# A minibinder interface with a Rufibacter STAS/SEC14 protein

The target was a STAS/SEC14 domain-containing protein from Rufibacter.

Target sequence: MIIENSEVYYKSTGVTIRYHKGNEMGISIWKSPVSSHEVREAILLVNHSIELFGLTRWLSDVRNIKSFQSKDMQWVIENILPSMLSSTLRKFAVLMDIKQKDGPEVNHLFHQIPDVEHNVQIHTFYDLEEALTWLLEEPTQAQA

Starting minibinder: NSDSDEIEEKVFKALLAVLKEEFGMDEEEAEEEVEKFEEEFSDELAEFIDIMVNSSNPRAPRVVLQFIVDMLRKYIRKLQ

Folding the sequences together gives this model.
């Protein structure tokens, strides 16, 4: 229901960005193939939608993408992540394919994120309903 | 190409306007600070401008420009 009742903000062949104002939730749905240009453009639009709509929650659905290129993830970390971590965003759910749970691409993503203090809870899920249930819970206090 | 040059000029003028209107700089001060900013972030700006030029989404150029402007705001506030 939340995803079906959300509005489209941006759509390309490799990614769809949606938002649901009532739940202050953004949703990105990724699928292979996706180019570096698509990734970088889409992440800028994700960041903008958070500011534009005052979003506090994000669901990043990466179940249908095999991997992101390391250069693109590094670019996101260096250029976009600081803005996202200082925004209204409080909860970020990564929805992954269970088959990729122990894959090097997944672990590499989390090792690339700088160890800095921020107010965003980041969690990985393998079930859509669990991710949505968690996202709808109230945010907790900043991590130590 | 001419599309890239046009976008670069739009970016330059937007950054000048921000420095003059929001930070109280005169024309000469603002131009100097924009040049320093552009030199500091030359690689990043080239890529952001490339995204603006080559985007298939009409919303993206405005979004990227806003992001660049916010980068400038943060850069200037760090210097103060």

All structures and binding effects here are model predictions, and experiments might show something different.

## The contact faces of binder helices 2 and 3

Round 1 combined E47→V, F67→N and D70→G, and was predicted to be severely damaging. In the starting design, E47 on binder helix 2 paired with target R40 and hydrogen-bonded to W75. On helix 3, F67 rested against target L44 and I80, while D70 lay near the like-charged target E51. The variant had no reliable pose, and the three effects could not be separated.

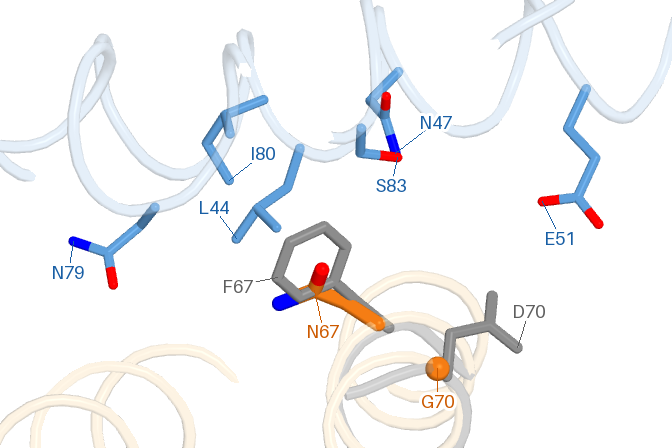
F67→N and D70→G overlaid on the earlier pose near target L44, E51 and I80, with old side chains gray, new ones orange and target residues blue. Throughout, dashed lines are the polar contacts of just the one model drawn; a bond that most other predictions lack is treated as absent in the text.

With F48→G, R59→L and Q66→S in round 2, the modelled interface deteriorated sharply. Binder F48 had covered target L44, W75 and N79, and R59 had lain against Y9 and L45 while hydrogen-bonding to the Y9 backbone. Q66 had only grazed the target. No dependable pose emerged, perhaps because glycine removed a ring and leucine removed a hydrogen-bond donor.

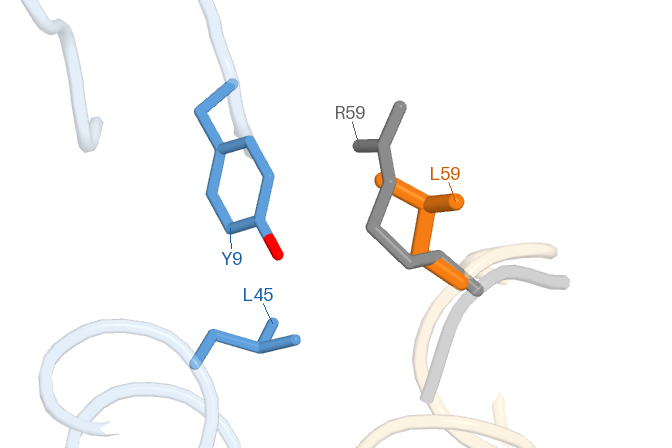
R59→L beside target Y9 and L45.

Round 3 introduced R59→A, F67→R and D70→F, which were predicted to destabilize the complex greatly. Alanine lacked the reach of binder R59, and arginine at 67 would have brought a charge toward target L44 and I80. Either might have mattered, but the binder could not be placed with confidence.

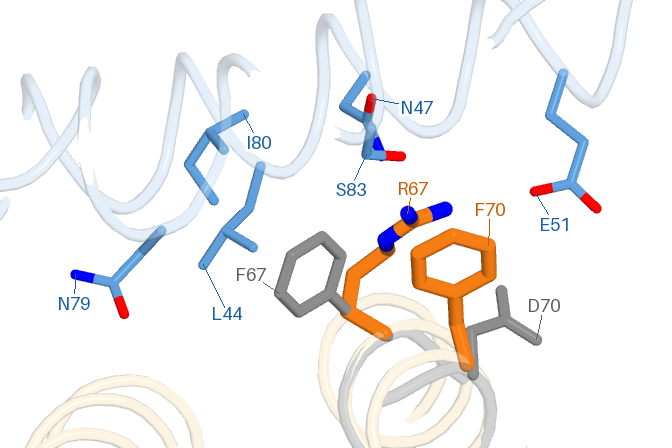
F67→R and D70→F superimposed on the earlier pose near target L44, E51 and I80.

Round 4 tested E47→V alone, and it was predicted to be highly damaging. Valine still touched target W75 but made neither the hydrogen bond to it nor the salt bridge to R40. This position apparently needed polar bonding that a small greasy side chain could not supply.

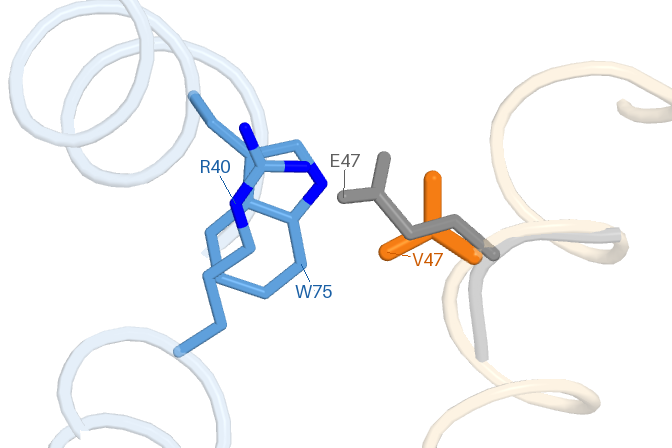
E47→V with target R40 and W75.

The modelled interface deteriorated badly in round 5, under F48→V, N54→H and K74→N. Binder N54 had only brushed target H37, and K74 had no consistent partner. Shrinking F48 was therefore a plausible cause, although no trustworthy pose was available to check this.

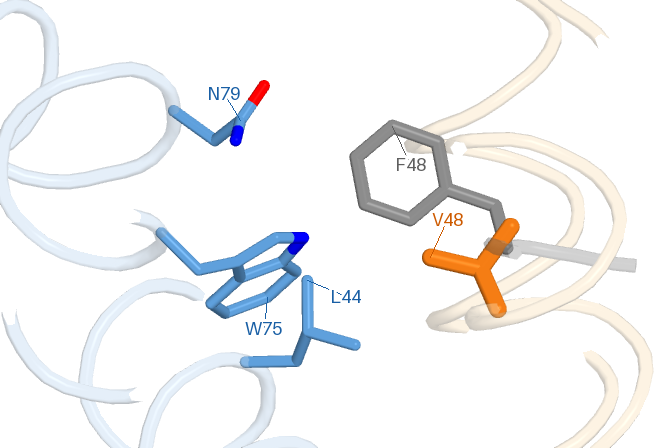
F48→V among target L44, W75 and N79.

## The start of helix 3 and the neighboring helix and loop

Round 6 brought E44→Q, A60→I and R62→A, a set predicted to be advantageous. Binder A60 had touched only target E41, whereas isoleucine also reached L45. Binder Q44 still just skimmed target N79, and position 62 remained without steady contact. Elsewhere, binder F67 gained target S83 and I51 left E41. Added hydrophobic contact at 60 may have helped, but that replacement was not isolated. All three were carried forward as the current lead.

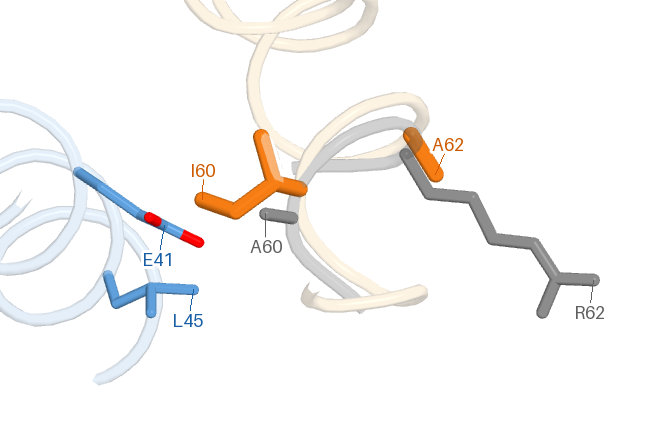
A60→I and R62→A with target E41 and L45.

N54→G, in round 7, was predicted to be tolerated, with essentially no change. Both residues made only glancing contact with target H37, suggesting that this side chain at the end of helix 2 contributed little. The current lead kept N54.

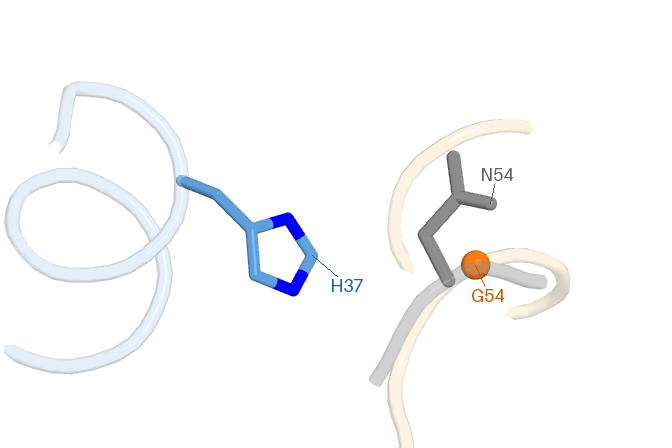
N54→G next to target H37.

In round 8, Q44→T, I51→Y and N57→M were predicted to destabilize the complex severely. In the current lead, I51 sat against target L44 and W75, and the loop residue N57 against Y10. A bulky tyrosine may have crowded the site at 51, but the pose was too uncertain to tell.

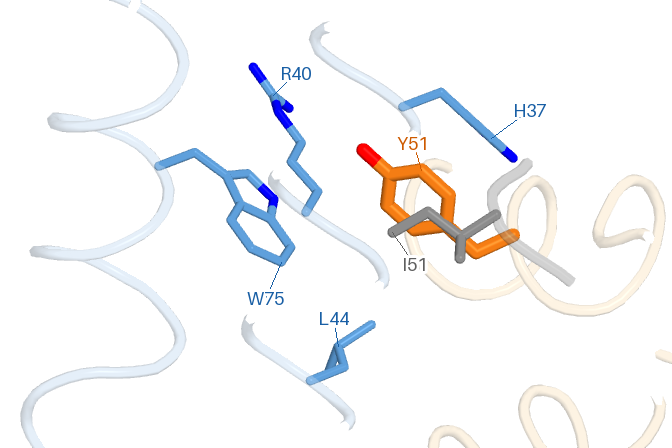
I51→Y near target H37, R40, L44 and W75.

Round 9 made E47→R, I51→S and Q66→M, and the modelled interface deteriorated markedly. No convincing pose was found. Arginine at binder 47 would have faced the positive target R40, and serine at 51 offered little nonpolar surface to target L44 and W75. Binder Q66 had had no steady contact to lose.

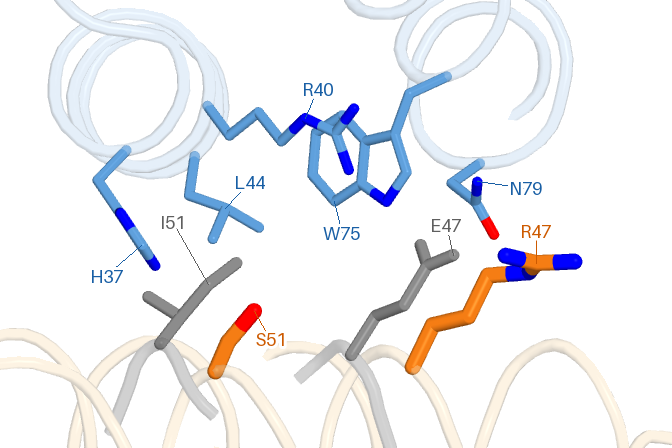
E47→R and I51→S near target R40, L44 and W75.

Round 10's replacements, I51→T, N57→H and I60→H, were predicted to be very damaging. They exchanged two binder isoleucines for more polar residues beside target L44 and L45, and altered the loop's contact with target Y10. Poorer hydrophobic fit was a possible explanation, though the binder's placement was unresolved.

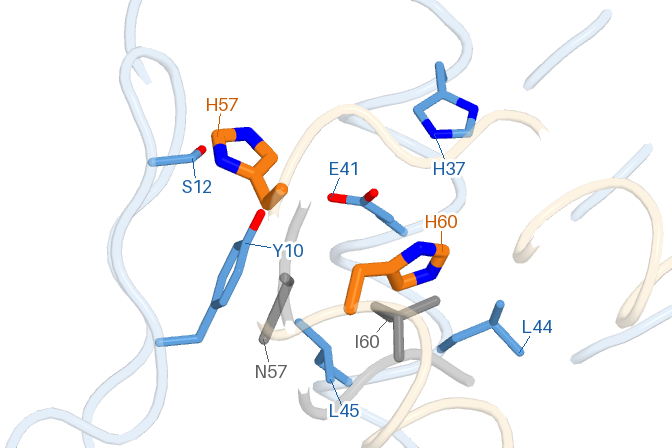
I60→H and N57→H near target Y10, E41, L44 and L45.

## The middle and far end of helix 3

Round 11 applied F67→N by itself, and it was predicted to stabilize the complex. Phenylalanine had pressed against target L44, I80 and S83, while asparagine only lightly met L44, N79 and I80. Binder Q44 gained a hydrogen bond to target N79, I51 reached R40, and I60 reached L44. Binder E47 lost its bond to target W75, and N57 left Y10. The smaller side chain may have let the helices settle differently. N67 joined the current lead, showing that a replacement from an unfavorable combination, here round 1, could help in another setting.

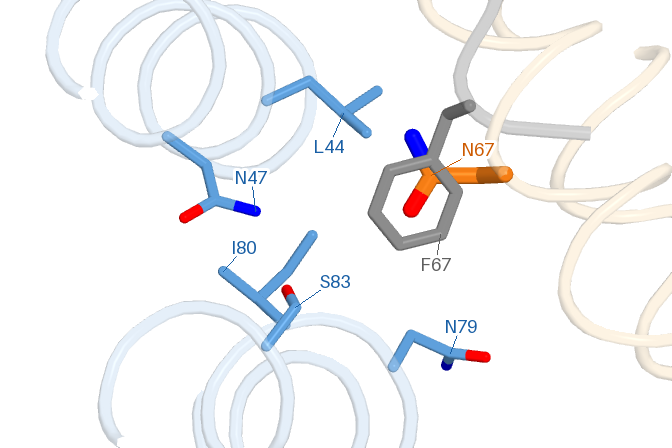
F67→N among target L44, N47, N79, I80 and S83.

K74→F followed in round 12, and the modelled interface deteriorated greatly. Where lysine had lacked a steady partner, the ring met target S83 and S86. However, binder D70 now approached the like-charged target E51, and binder I51, N54 and I60 lost contacts with target R40, H37 and L44, respectively. Binder E47 regained its bond to target W75, but the shift as a whole apparently cost more than it gained.

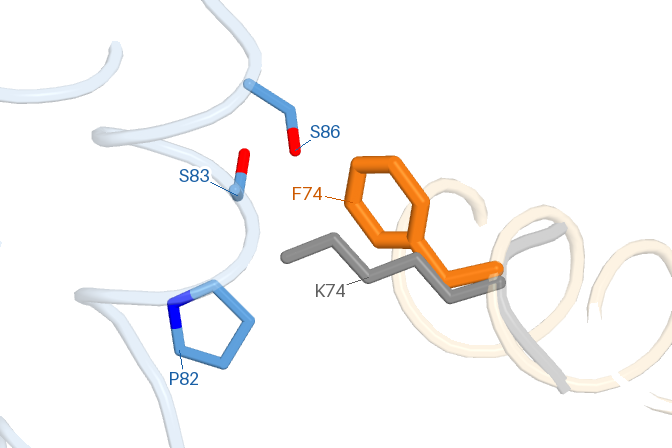
K74→F near target P82, S83 and S86, with the old binder overlaid on the new pose.

Round 13 joined E39→K, V63→A and D70→G, and was predicted to be damaging. Alanine kept valine's contacts with target L44 and H48, and binder positions 39 and 70 had no steady partners before or after. The contacts that binder I51, N54 and I60 had lost in round 12 disappeared here too, while E47 and N57 regained target W75 and Y10. These changes did not single out a cause.

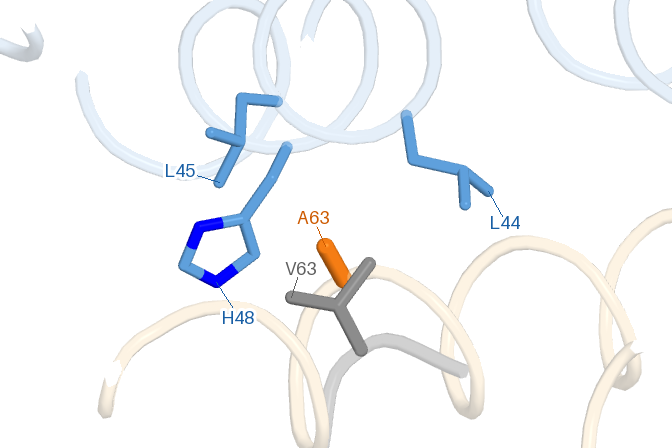
V63→A with target L44, L45 and H48.

For round 14, E47→K, I60→Y and V63→Y were predicted to destabilize the complex strongly. Lysine reversed the charge facing target R40, and two large rings replaced compact side chains against target L44, L45 and H48. Repulsion and crowding were both plausible, but no reliable pose showed either.

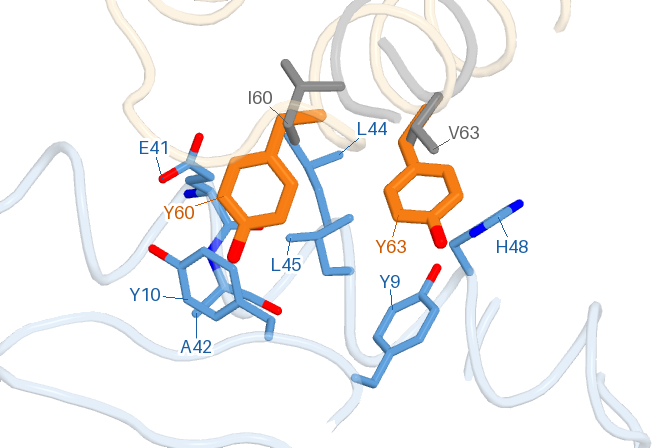
I60→Y and V63→Y overlaid on the earlier pose near target E41, L44, L45 and H48.

Round 15 combined V63→A, D70→G and K74→F, and the modelled interface improved. Binder A63 retained target L44 and H48. Positions 70 and 74, previously without steady partners, both engaged: the G70 backbone hydrogen-bonded to target S86, and F74 settled against target P82, L85 and V116. Binder Q44 gained a bond to the target E78 backbone, E47 regained W75 and V64 reached L44, while I51 lost its packing.

Each replacement had appeared in a less favorable variant, so the benefit seemed to depend on their combination. Smaller residues at 63 and 70, with the acidic charge removed, may have let F74 reach a more hydrophobic patch than in round 12. All three entered the current lead.

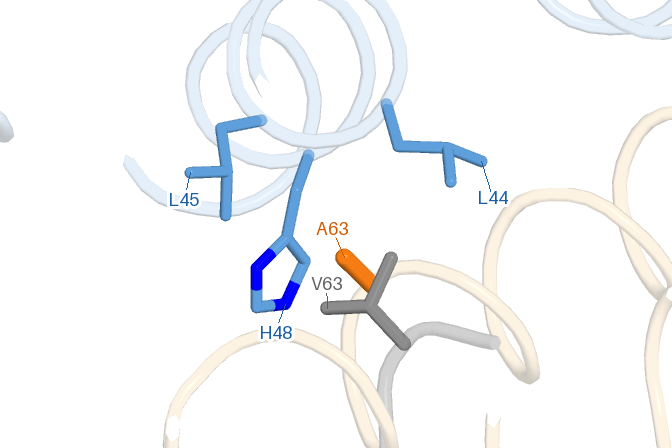
V63→A beside target L44, L45 and H48.

## The contacts around target W75 and Y9

Round 16 tried E47→F, A62→H and R73→L, with an effect predicted to be severely damaging. Binder E47 had rested on and hydrogen-bonded to target W75, but phenylalanine made no steady contact. Positions 62 and 73 had been marginal. Binder G70 also lost its bond to target S86, I60 left L44, and F74 left L85. The result agreed with round 4 on the value of glutamate at 47, without isolating it.

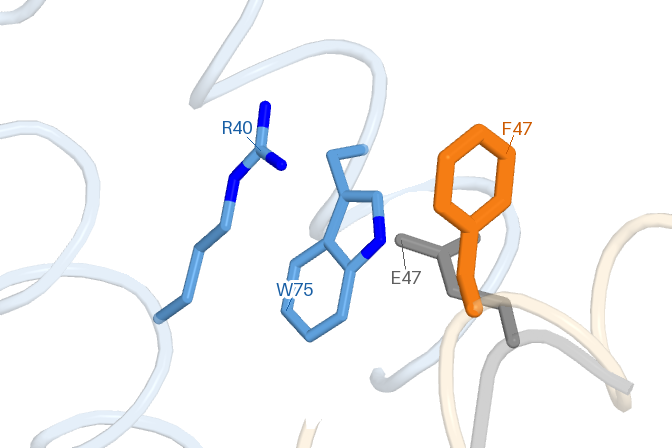
E47→F near target R40 and W75.

With F48→Y, R59→K and G70→K in round 17, the modelled interface deteriorated steeply. Binder Y48 kept the ring contacts and added a hydrogen bond to target N79. K70 formed a salt bridge with target E51 and touched S83, in place of the backbone bond to S86. Binder K59 still touched target Y9 but lost its backbone bond and the L45 contact, and Q44, I60 and F74 each lost a contact. The new polar bonds apparently could not offset these losses.

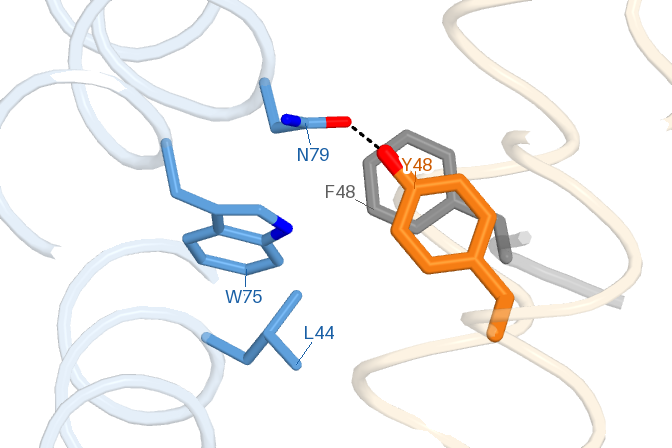
F48→Y with target L44, W75 and N79.

## The assembled interface

The best design came from round 15 and carried E44→Q, A60→I, R62→A, V63→A, F67→N, D70→G and K74→F. Its interface was confidently modelled and predicted to be far better than the starting one.

Final minibinder: NSDSDEIEEKVFKALLAVLKEEFGMDEEEAEEEVEKFEEEFSDQLAEFIDIMVNSSNPRIPAAVLQNIVGMLRFYIRKLQ

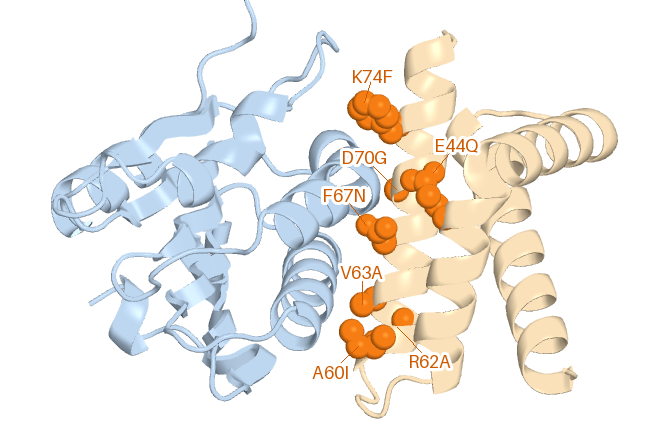
The final complex, with the target pale blue, the binder pale orange and side chains that differ from the start as orange spheres.

On helix 2, the predictions favored glutamate at binder 47 against target W75, the clearest single requirement. They also favored designs with F48 against target W75 and N79, and Q44 bonding to N79 and the E78 backbone. Binder S55 in the loop bonded to target E41.

On helix 3, they favored R59 at target Y9 and compact hydrophobic residues at 60, 63 and 64 around target L44. Asparagine was preferred to phenylalanine at 67, where it ultimately bonded to target N47 and the N79 backbone. F74 suited target P82, L85 and V116, but was favorable only alongside A63 and G70. Binder G70 and R77 both bonded to target S86.

The predictions disfavored hydrophobic or positive residues at binder 47, replacing F48, I51 or R59, and large rings at 60 and 63, although most of this evidence came from combined replacements. Overall, they favored side chains that let both helices fit together against the target over any single added contact.